# Review of a nanobody interface with MazF

The starting design is a nanobody (VHH) against the mRNA interferase MazF from Fastidiosibacteraceae.

Target sequence: MIKYLKNSGVYLANLNPNKGSEIGKKRPVIVLTHQSFLDNDISPIFICPLSTQSYDKNQILHVKITERDYLQQDSFALPEQCRSISMTRLEPTLITSITDKERQEIFSKLDLLIGFKENITNF

Starting design: QVQLVESVGGLVQPGDSLRLSCAASGPSFRKYLMAWFRQVPGKEREFVSHIADDGIAYYADSVEGRFTISRDSAKRTVYLQMNTLAPEDTAAYYCAAIGVSASVSDGDWSVYSWGQGTLVTVSS

Computed backbone of the complex, before any changes:
Amino acid sequence: MIKYLKNSGVYLANLNPNKGSEIGKKRPVIVLTHQSFLDNDISPIFICPLSTQSYDKNQILHVKITERDYLQQDSFALPEQCRSISMTRLEPTLITSITDKERQEIFSKLDLLIGFKENITNF
Amino acid sequence: QVQLVESVGGLVQPGDSLRLSCAASGPSFRKYLMAWFRQVPGKEREFVSHIADDGIAYYADSVEGRFTISRDSAKRTVYLQMNTLAPEDTAAYYCAAIGVSASVSDGDWSVYSWGQGTLVTVSS
Repeated sequence: MIKYLKNSGVYLANLNPNKGSEIGKKRPVIVLTHQSFLDNDISPIFICPLSTQSYDKNQILHVKITERDYLQQDSFALPEQCRSISMTRLEPTLITSITDKERQEIFSKLDLLIGFKENITNF
Repeated sequence: QVQLVESVGGLVQPGDSLRLSCAASGPSFRKYLMAWFRQVPGKEREFVSHIADDGIAYYADSVEGRFTISRDSAKRTVYLQMNTLAPEDTAAYYCAAIGVSASVSDGDWSVYSWGQGTLVTVSS
């Protein structure tokens, strides 16, 4: 049973099955859904997967998440792989929380991806 | 490096209960997810359960409702209470200190240390 999900929290999620270039498997994900929606059990939830790999054409979008708590290894958030999933895909264990700086960097990359800002001088 | 030593397992009958313990020595017990895995000869080790320092536990589907994991940070010990044992629970049981990795290997677990394992046999 999933209880008390935290915005910016990292949880293990089952992302199977996947298609094409979608990242799958069981892996850590960042919960990006606003806390008020989480507190009201609104599903699906918006997540950003982590990977230890950052060597593809999307490397410019990837955001480093430093190891801490139960997250054993520095990882990369993959904004191009963000998606909505059922909260039932999550294990209840809070692995870590991302920092405000990491979270803002992810949002900056998402803004680019969705075409919200044409100007990328926020770098 | 954390060292892990499991209690002696045993031979039991179907329907019996058995409790395993795992003593940890070395630094930083609280920083690990503590876990149990098991291995049937000729098969890969499979996840059984893990527990965080805050007491939140997670179980494989095959044991949920029958097995209970717990930990005692003061004693640096993790336990596995196994109820309603069946012949398919026969395996070597391993205590592990683990973390989570975003690697595609190891089923998203990274293992800092394994115990030596203890045999549980449920007669058929």

All structures and outcomes here come from computational prediction, and nothing has been measured in a lab. Numbering runs sequentially along each chain, without an antibody scheme. Residues belong to the binder unless marked as target or MazF.

CDR3 supplies much of the starting interface. V100 rests against target P28 and I95 and forms backbone hydrogen bonds with target Y70 and Q72. A102 fits against MazF P28, L50 and S51, while D108 and W109 cover target L12. From the other loops, L33, A52 and D53 gather around target Y70, and H50, I56 and Y58 meet the target's E91–P92 stretch.

## The centre of CDR3

The first mutant, I56T with V100F, is a far poorer predicted binder than the starting design, which remains the reference (the best design so far). F100 keeps the backbone bonds and reaches target L12 and Y70, but the smaller, polar T56 lets go of target P92. The pose shifts, and A102 leaves target P28.

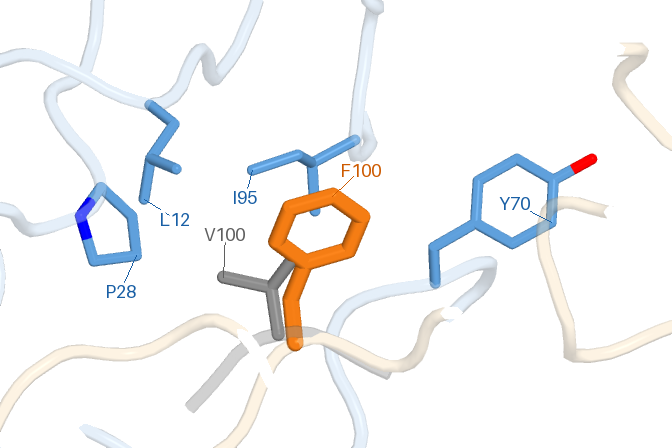
V100F beside target L12, P28, Y70 and I95, with the old side chain gray, the new one orange and target residues blue. Throughout, dashed lines are the polar contacts of just the one model drawn; the description keeps to bonds found in a majority of the models.

G99Q with V100H is predicted to be severely damaging. No reliable pose emerges, so new contacts cannot be read. Glutamine may crowd the spot where glycine skims target Y70 and Q72, or histidine may be too polar for valine's hydrophobic site.

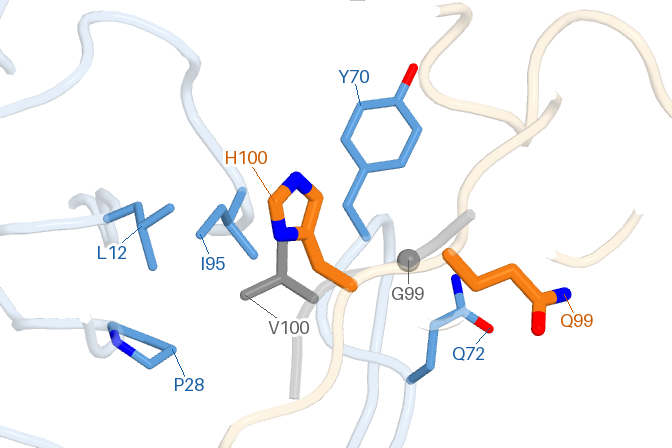
V100H and G99Q with target L12, P28, Y70, Q72 and I95.

Pairing V100F with W109Y gives a better predicted binder, which becomes the reference. The phenyl ring spreads over target L12, Y70, T93 and I95 with the backbone bonds intact. Y109 trades tryptophan's contact with target L12 for packing and a hydrogen bond at target E91. Since V100F also appears in the first mutant, its accompanying change evidently matters.

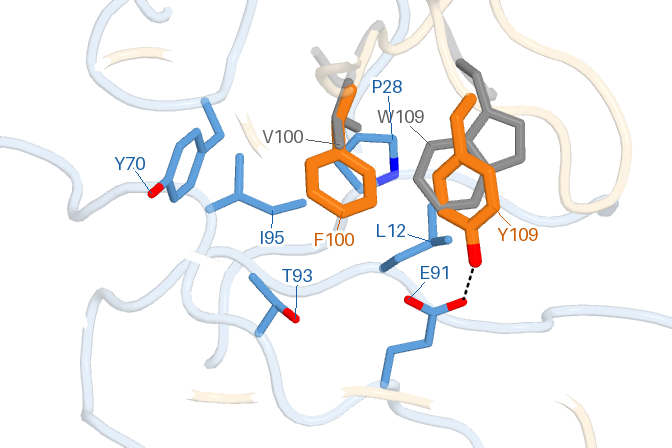
V100F and W109Y among target L12, Y70, E91, T93 and I95.

## CDR1 and the outer stretch of CDR3

S105D with G107L is predicted to be damaging. Neither position had a stable contact before. Now D105 only grazes target K25, L107 finds no partner, and Y109 stops packing against target E91. The added charge and hydrophobic bulk seem to bring little in return.

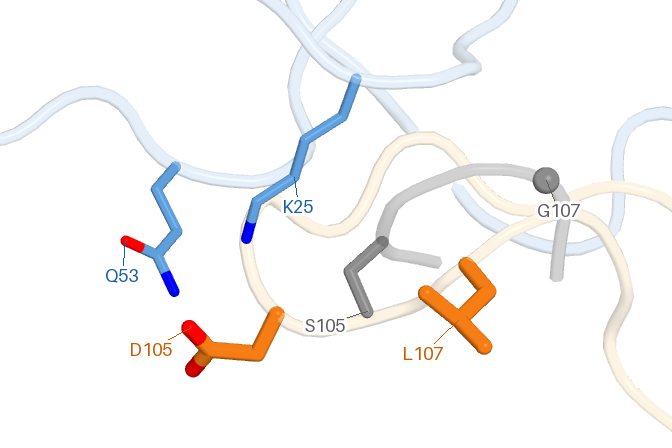
S105D and G107L near target K25 and Q53, with the old binder laid onto the new pose.

Together, K31R, V104A and G107P are predicted to be advantageous, and all are carried forward. Where lysine only brushed target Y70, R31 forms a salt bridge with target E67, lies along target R68 and D69, and hydrogen bonds to the backbone of target D69 and L71. Arginine's broad, donor-rich end suits such a loop.

The previously unengaged CDR3 positions join in too. A104 touches target Q53 and bonds through its backbone to target K25, while P107 lies against target K25 and R27 and may stiffen the loop. In CDR2, H50 switches from target E91 to T93, and I56 leaves target P92.

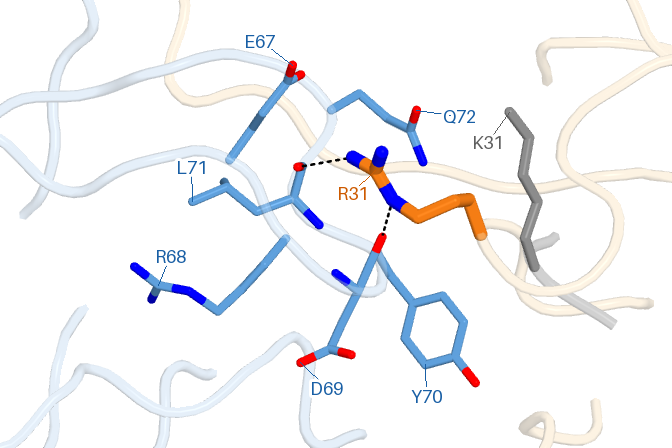
K31R alongside target residues E67 through Q72.

The mutant carrying Y32H, A52G and G99S is a much poorer predicted binder. H32 stays peripheral, G52 gives up alanine's packing against target Y70, and S99 now presses on target Q72. Although Y109 gains contacts, A104 and S105 lose their bonds to target K25, suggesting a rearranged CDR3.

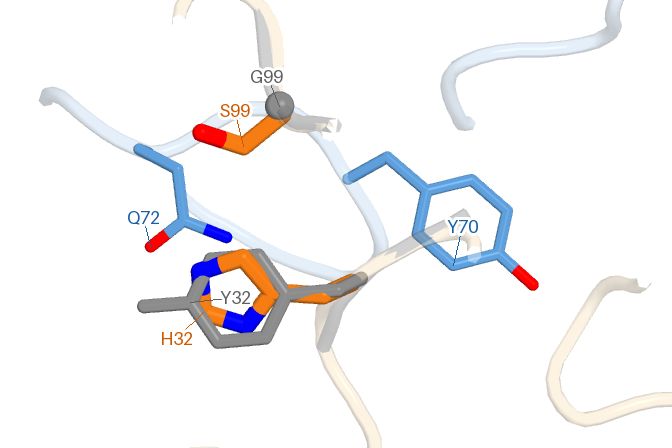
G99S and Y32H next to target Y70 and Q72.

G99A with A102S is predicted to be highly damaging. The binder can no longer be placed with confidence. Position 99 may need glycine's flexibility, or a hydroxyl may fit badly where the A102 methyl meets target P28, L50 and S51.

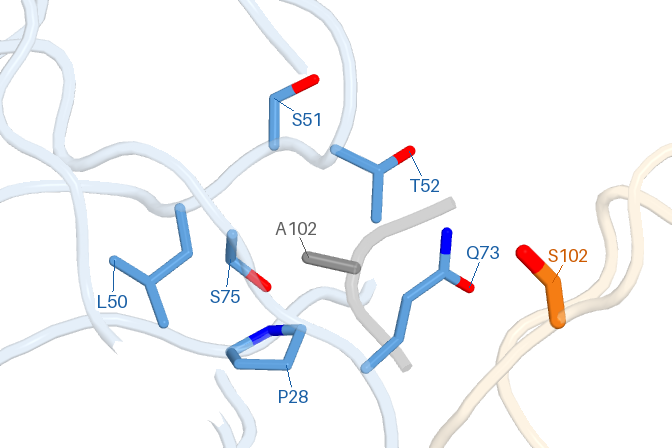
A102S laid onto the earlier design's pose, with target P28, L50, S51 and T52.

## CDR2 and neighbouring contacts

Combining R31L and H50Y yields a far poorer predicted binder. Leucine cannot reproduce arginine's polar network and merely skims target Y70. Y50 hydrogen bonds to target E91 as well as T93, but the pose moves and CDR3 loses contacts at target K25 and K26.

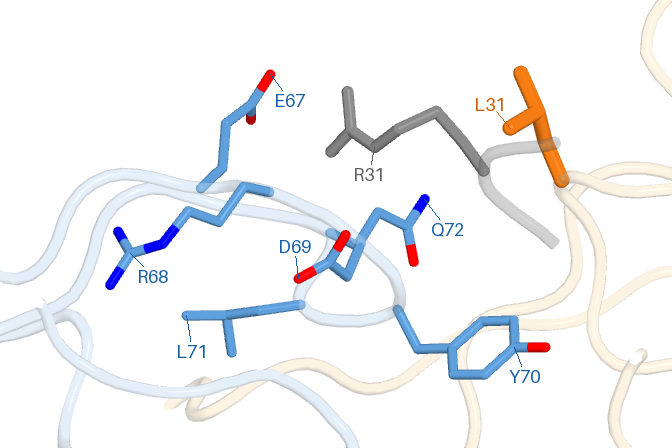
R31L alongside target residues E67 through Q72.

H50I, D53E and S101N are jointly predicted to be very damaging. I50 loses histidine's hydrogen bond to target T93, and N101 loses serine's to target Q73. E53 retains the backbone bond to target Y70, so the missing polar contacts are the likelier explanation.

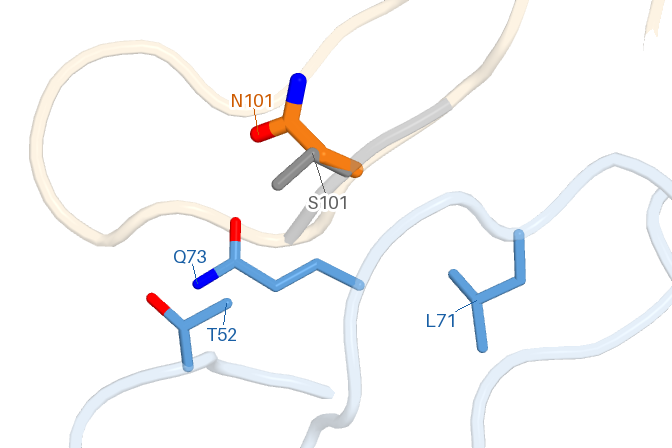
S101N with target T52, L71 and Q73.

## Packing against the target's strands

Reverting to starting residues with F100V and P107G makes a poorer predicted binder. Valine keeps the backbone bonds but lacks the ring's packing against target Y70, and glycine gives up proline's contacts with target K25 and R27. The salt bridge from R31 also disappears. This supports keeping F100 and P107, without separating their contributions.

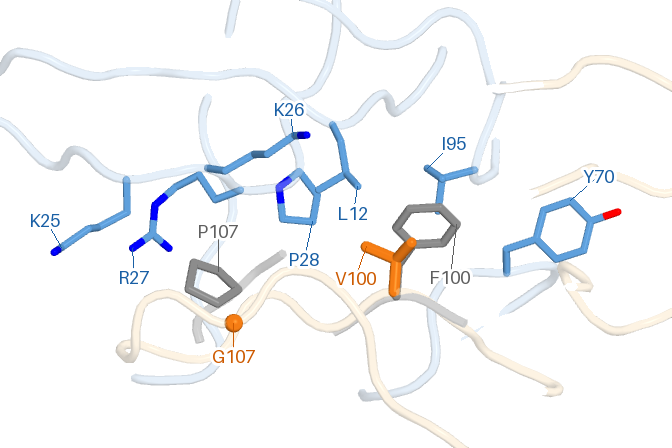
F100V and P107G with target L12, K25, R27, Y70 and I95.

L33N with F100H is predicted to be severely damaging. No dependable pose is found. L33 lay against target Y70 and T93, and F100 against target L12, Y70 and I95, so making both polar plausibly undermines a shared hydrophobic patch.

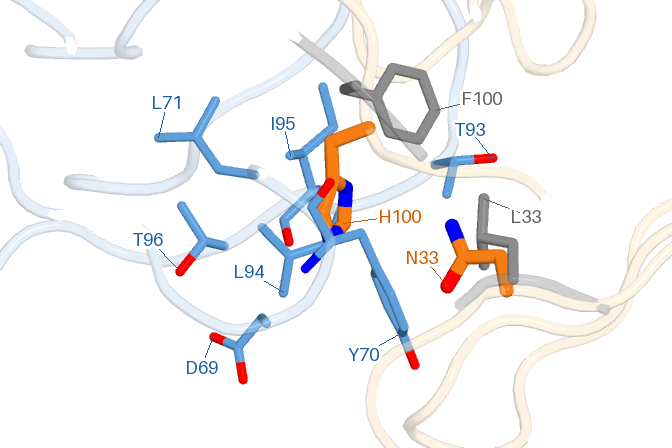
F100H and L33N laid onto the earlier design's pose, near target Y70, T93 and I95.

With Y58W, A102Y and P107W, the design is a much poorer predicted binder. W58 stays by target P92, and W107 reaches target P28, T52 and L71. However, Y102 abandons alanine's niche and its backbone pairing with target T52, the pose shifts, and R31 loses its salt bridge. The niche is probably too tight for a ring.

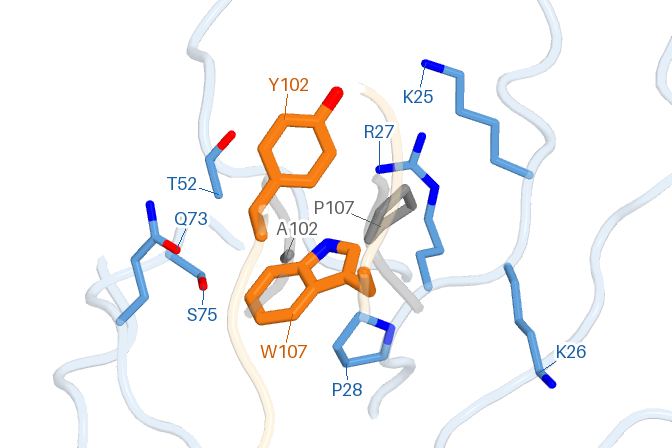
P107W and A102Y with target K25, R27, P28, T52 and Q73.

The combination of R30T, A102W and P107K is predicted to be strongly damaging. Its placement is too uncertain to interpret. R30 had only marginal contact, so likelier causes are tryptophan's bulk in the alanine niche or lysine's positive charge beside target K25 and R27.

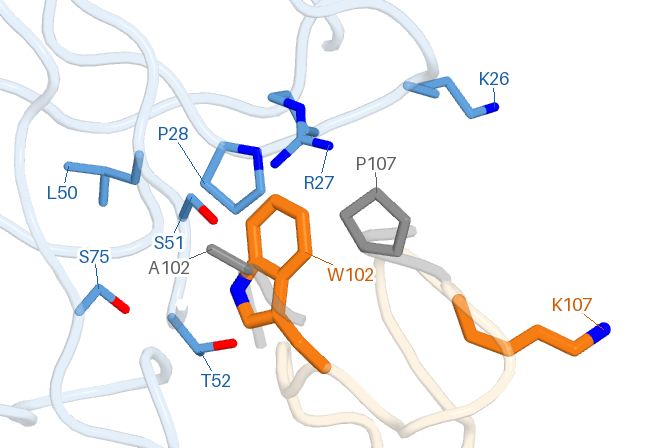
A102W and P107K laid onto the earlier design's pose, with target R27, P28, L50 and S51.

## Around target Y70 and K26

L33T with D108G is predicted to be advantageous, and this mutant becomes the reference. The local contacts do not explain why: T33 largely withdraws from target Y70 and T93, and G108 loses aspartate's packing and backbone bond at target K26. Elsewhere, R31 gives up its salt bridge, while H50, I56 and Y58 regain contacts along target E91 and P92. Smaller residues may let the binder settle differently.

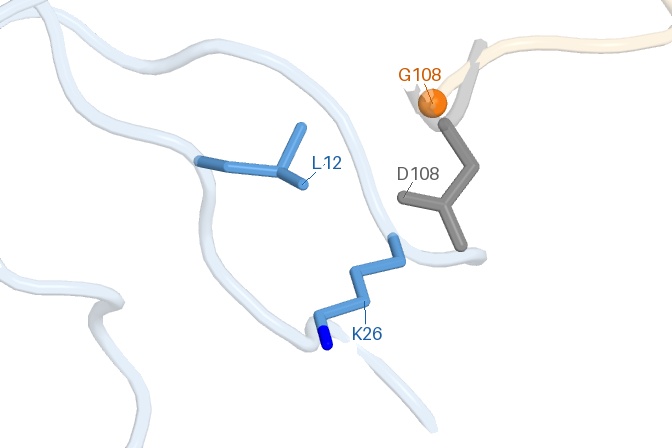
D108G beside target L12 and K26.

R31I with D53S produces a far poorer predicted binder. Position 31 only grazes target Y70 before and after, and S53 keeps the backbone bond to that residue while adding another hydrogen bond. These contacts leave the decline unexplained.

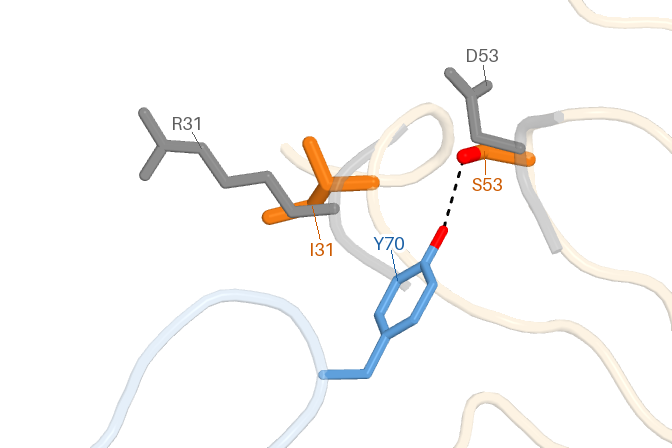
D53S and R31I around target Y70.

S103L, G108N and S110Q together are predicted to be severely damaging. The mutant has no trustworthy pose. Each change enlarges a small CDR3 residue, which may crowd the loop or break the hydrogen bond from S110 to target Q72.

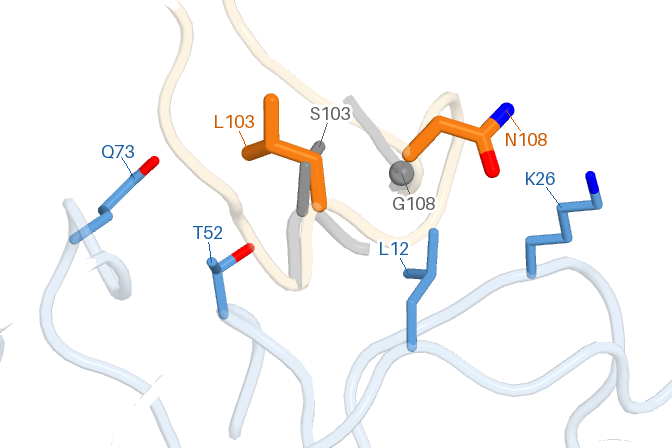
G108N and S103L with target L12, K26, T52 and Q73.

## The whole interface

The best design overall carries K31R, L33T, V100F, V104A, G107P, D108G and W109Y. It is a far better predicted binder than the start, with a confidently modelled interface.

Final sequence: QVQLVESVGGLVQPGDSLRLSCAASGPSFRRYTMAWFRQVPGKEREFVSHIADDGIAYYADSVEGRFTISRDSAKRTVYLQMNTLAPEDTAAYYCAAIGFSASASDPGYSVYSWGQGTLVTVSS

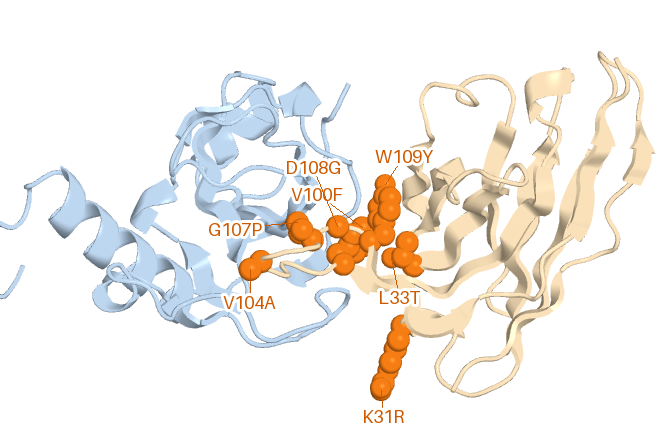
The final complex, with the target pale blue, the binder pale orange and side chains that differ from the start as orange spheres.

Because changes always come in groups, preferences at single positions are inferences. The predictions favor a CDR3 anchored by backbone hydrogen bonds to MazF T52, Y70 and Q72. They favor a hydrophobic ring at binder position 100 over target L12, Y70 and I95, and a small alanine at 102 against target P28, L50 and S51. Around these sit compact A104 and G108, P107 along target K25 to R27, and hydroxyl groups on S101, Y109 and S110 for target Q73, E91 and Q72, respectively.

Outside CDR3, the predictions favor keeping H50, I56 and Y58 at target E91 and P92, and A52 and D53 at target Y70. R31 also looks worth retaining, although its salt bridge does not persist. They argue against replacing G99, putting histidine at 100, enlarging A102, or adding bulk to the small residues further along CDR3.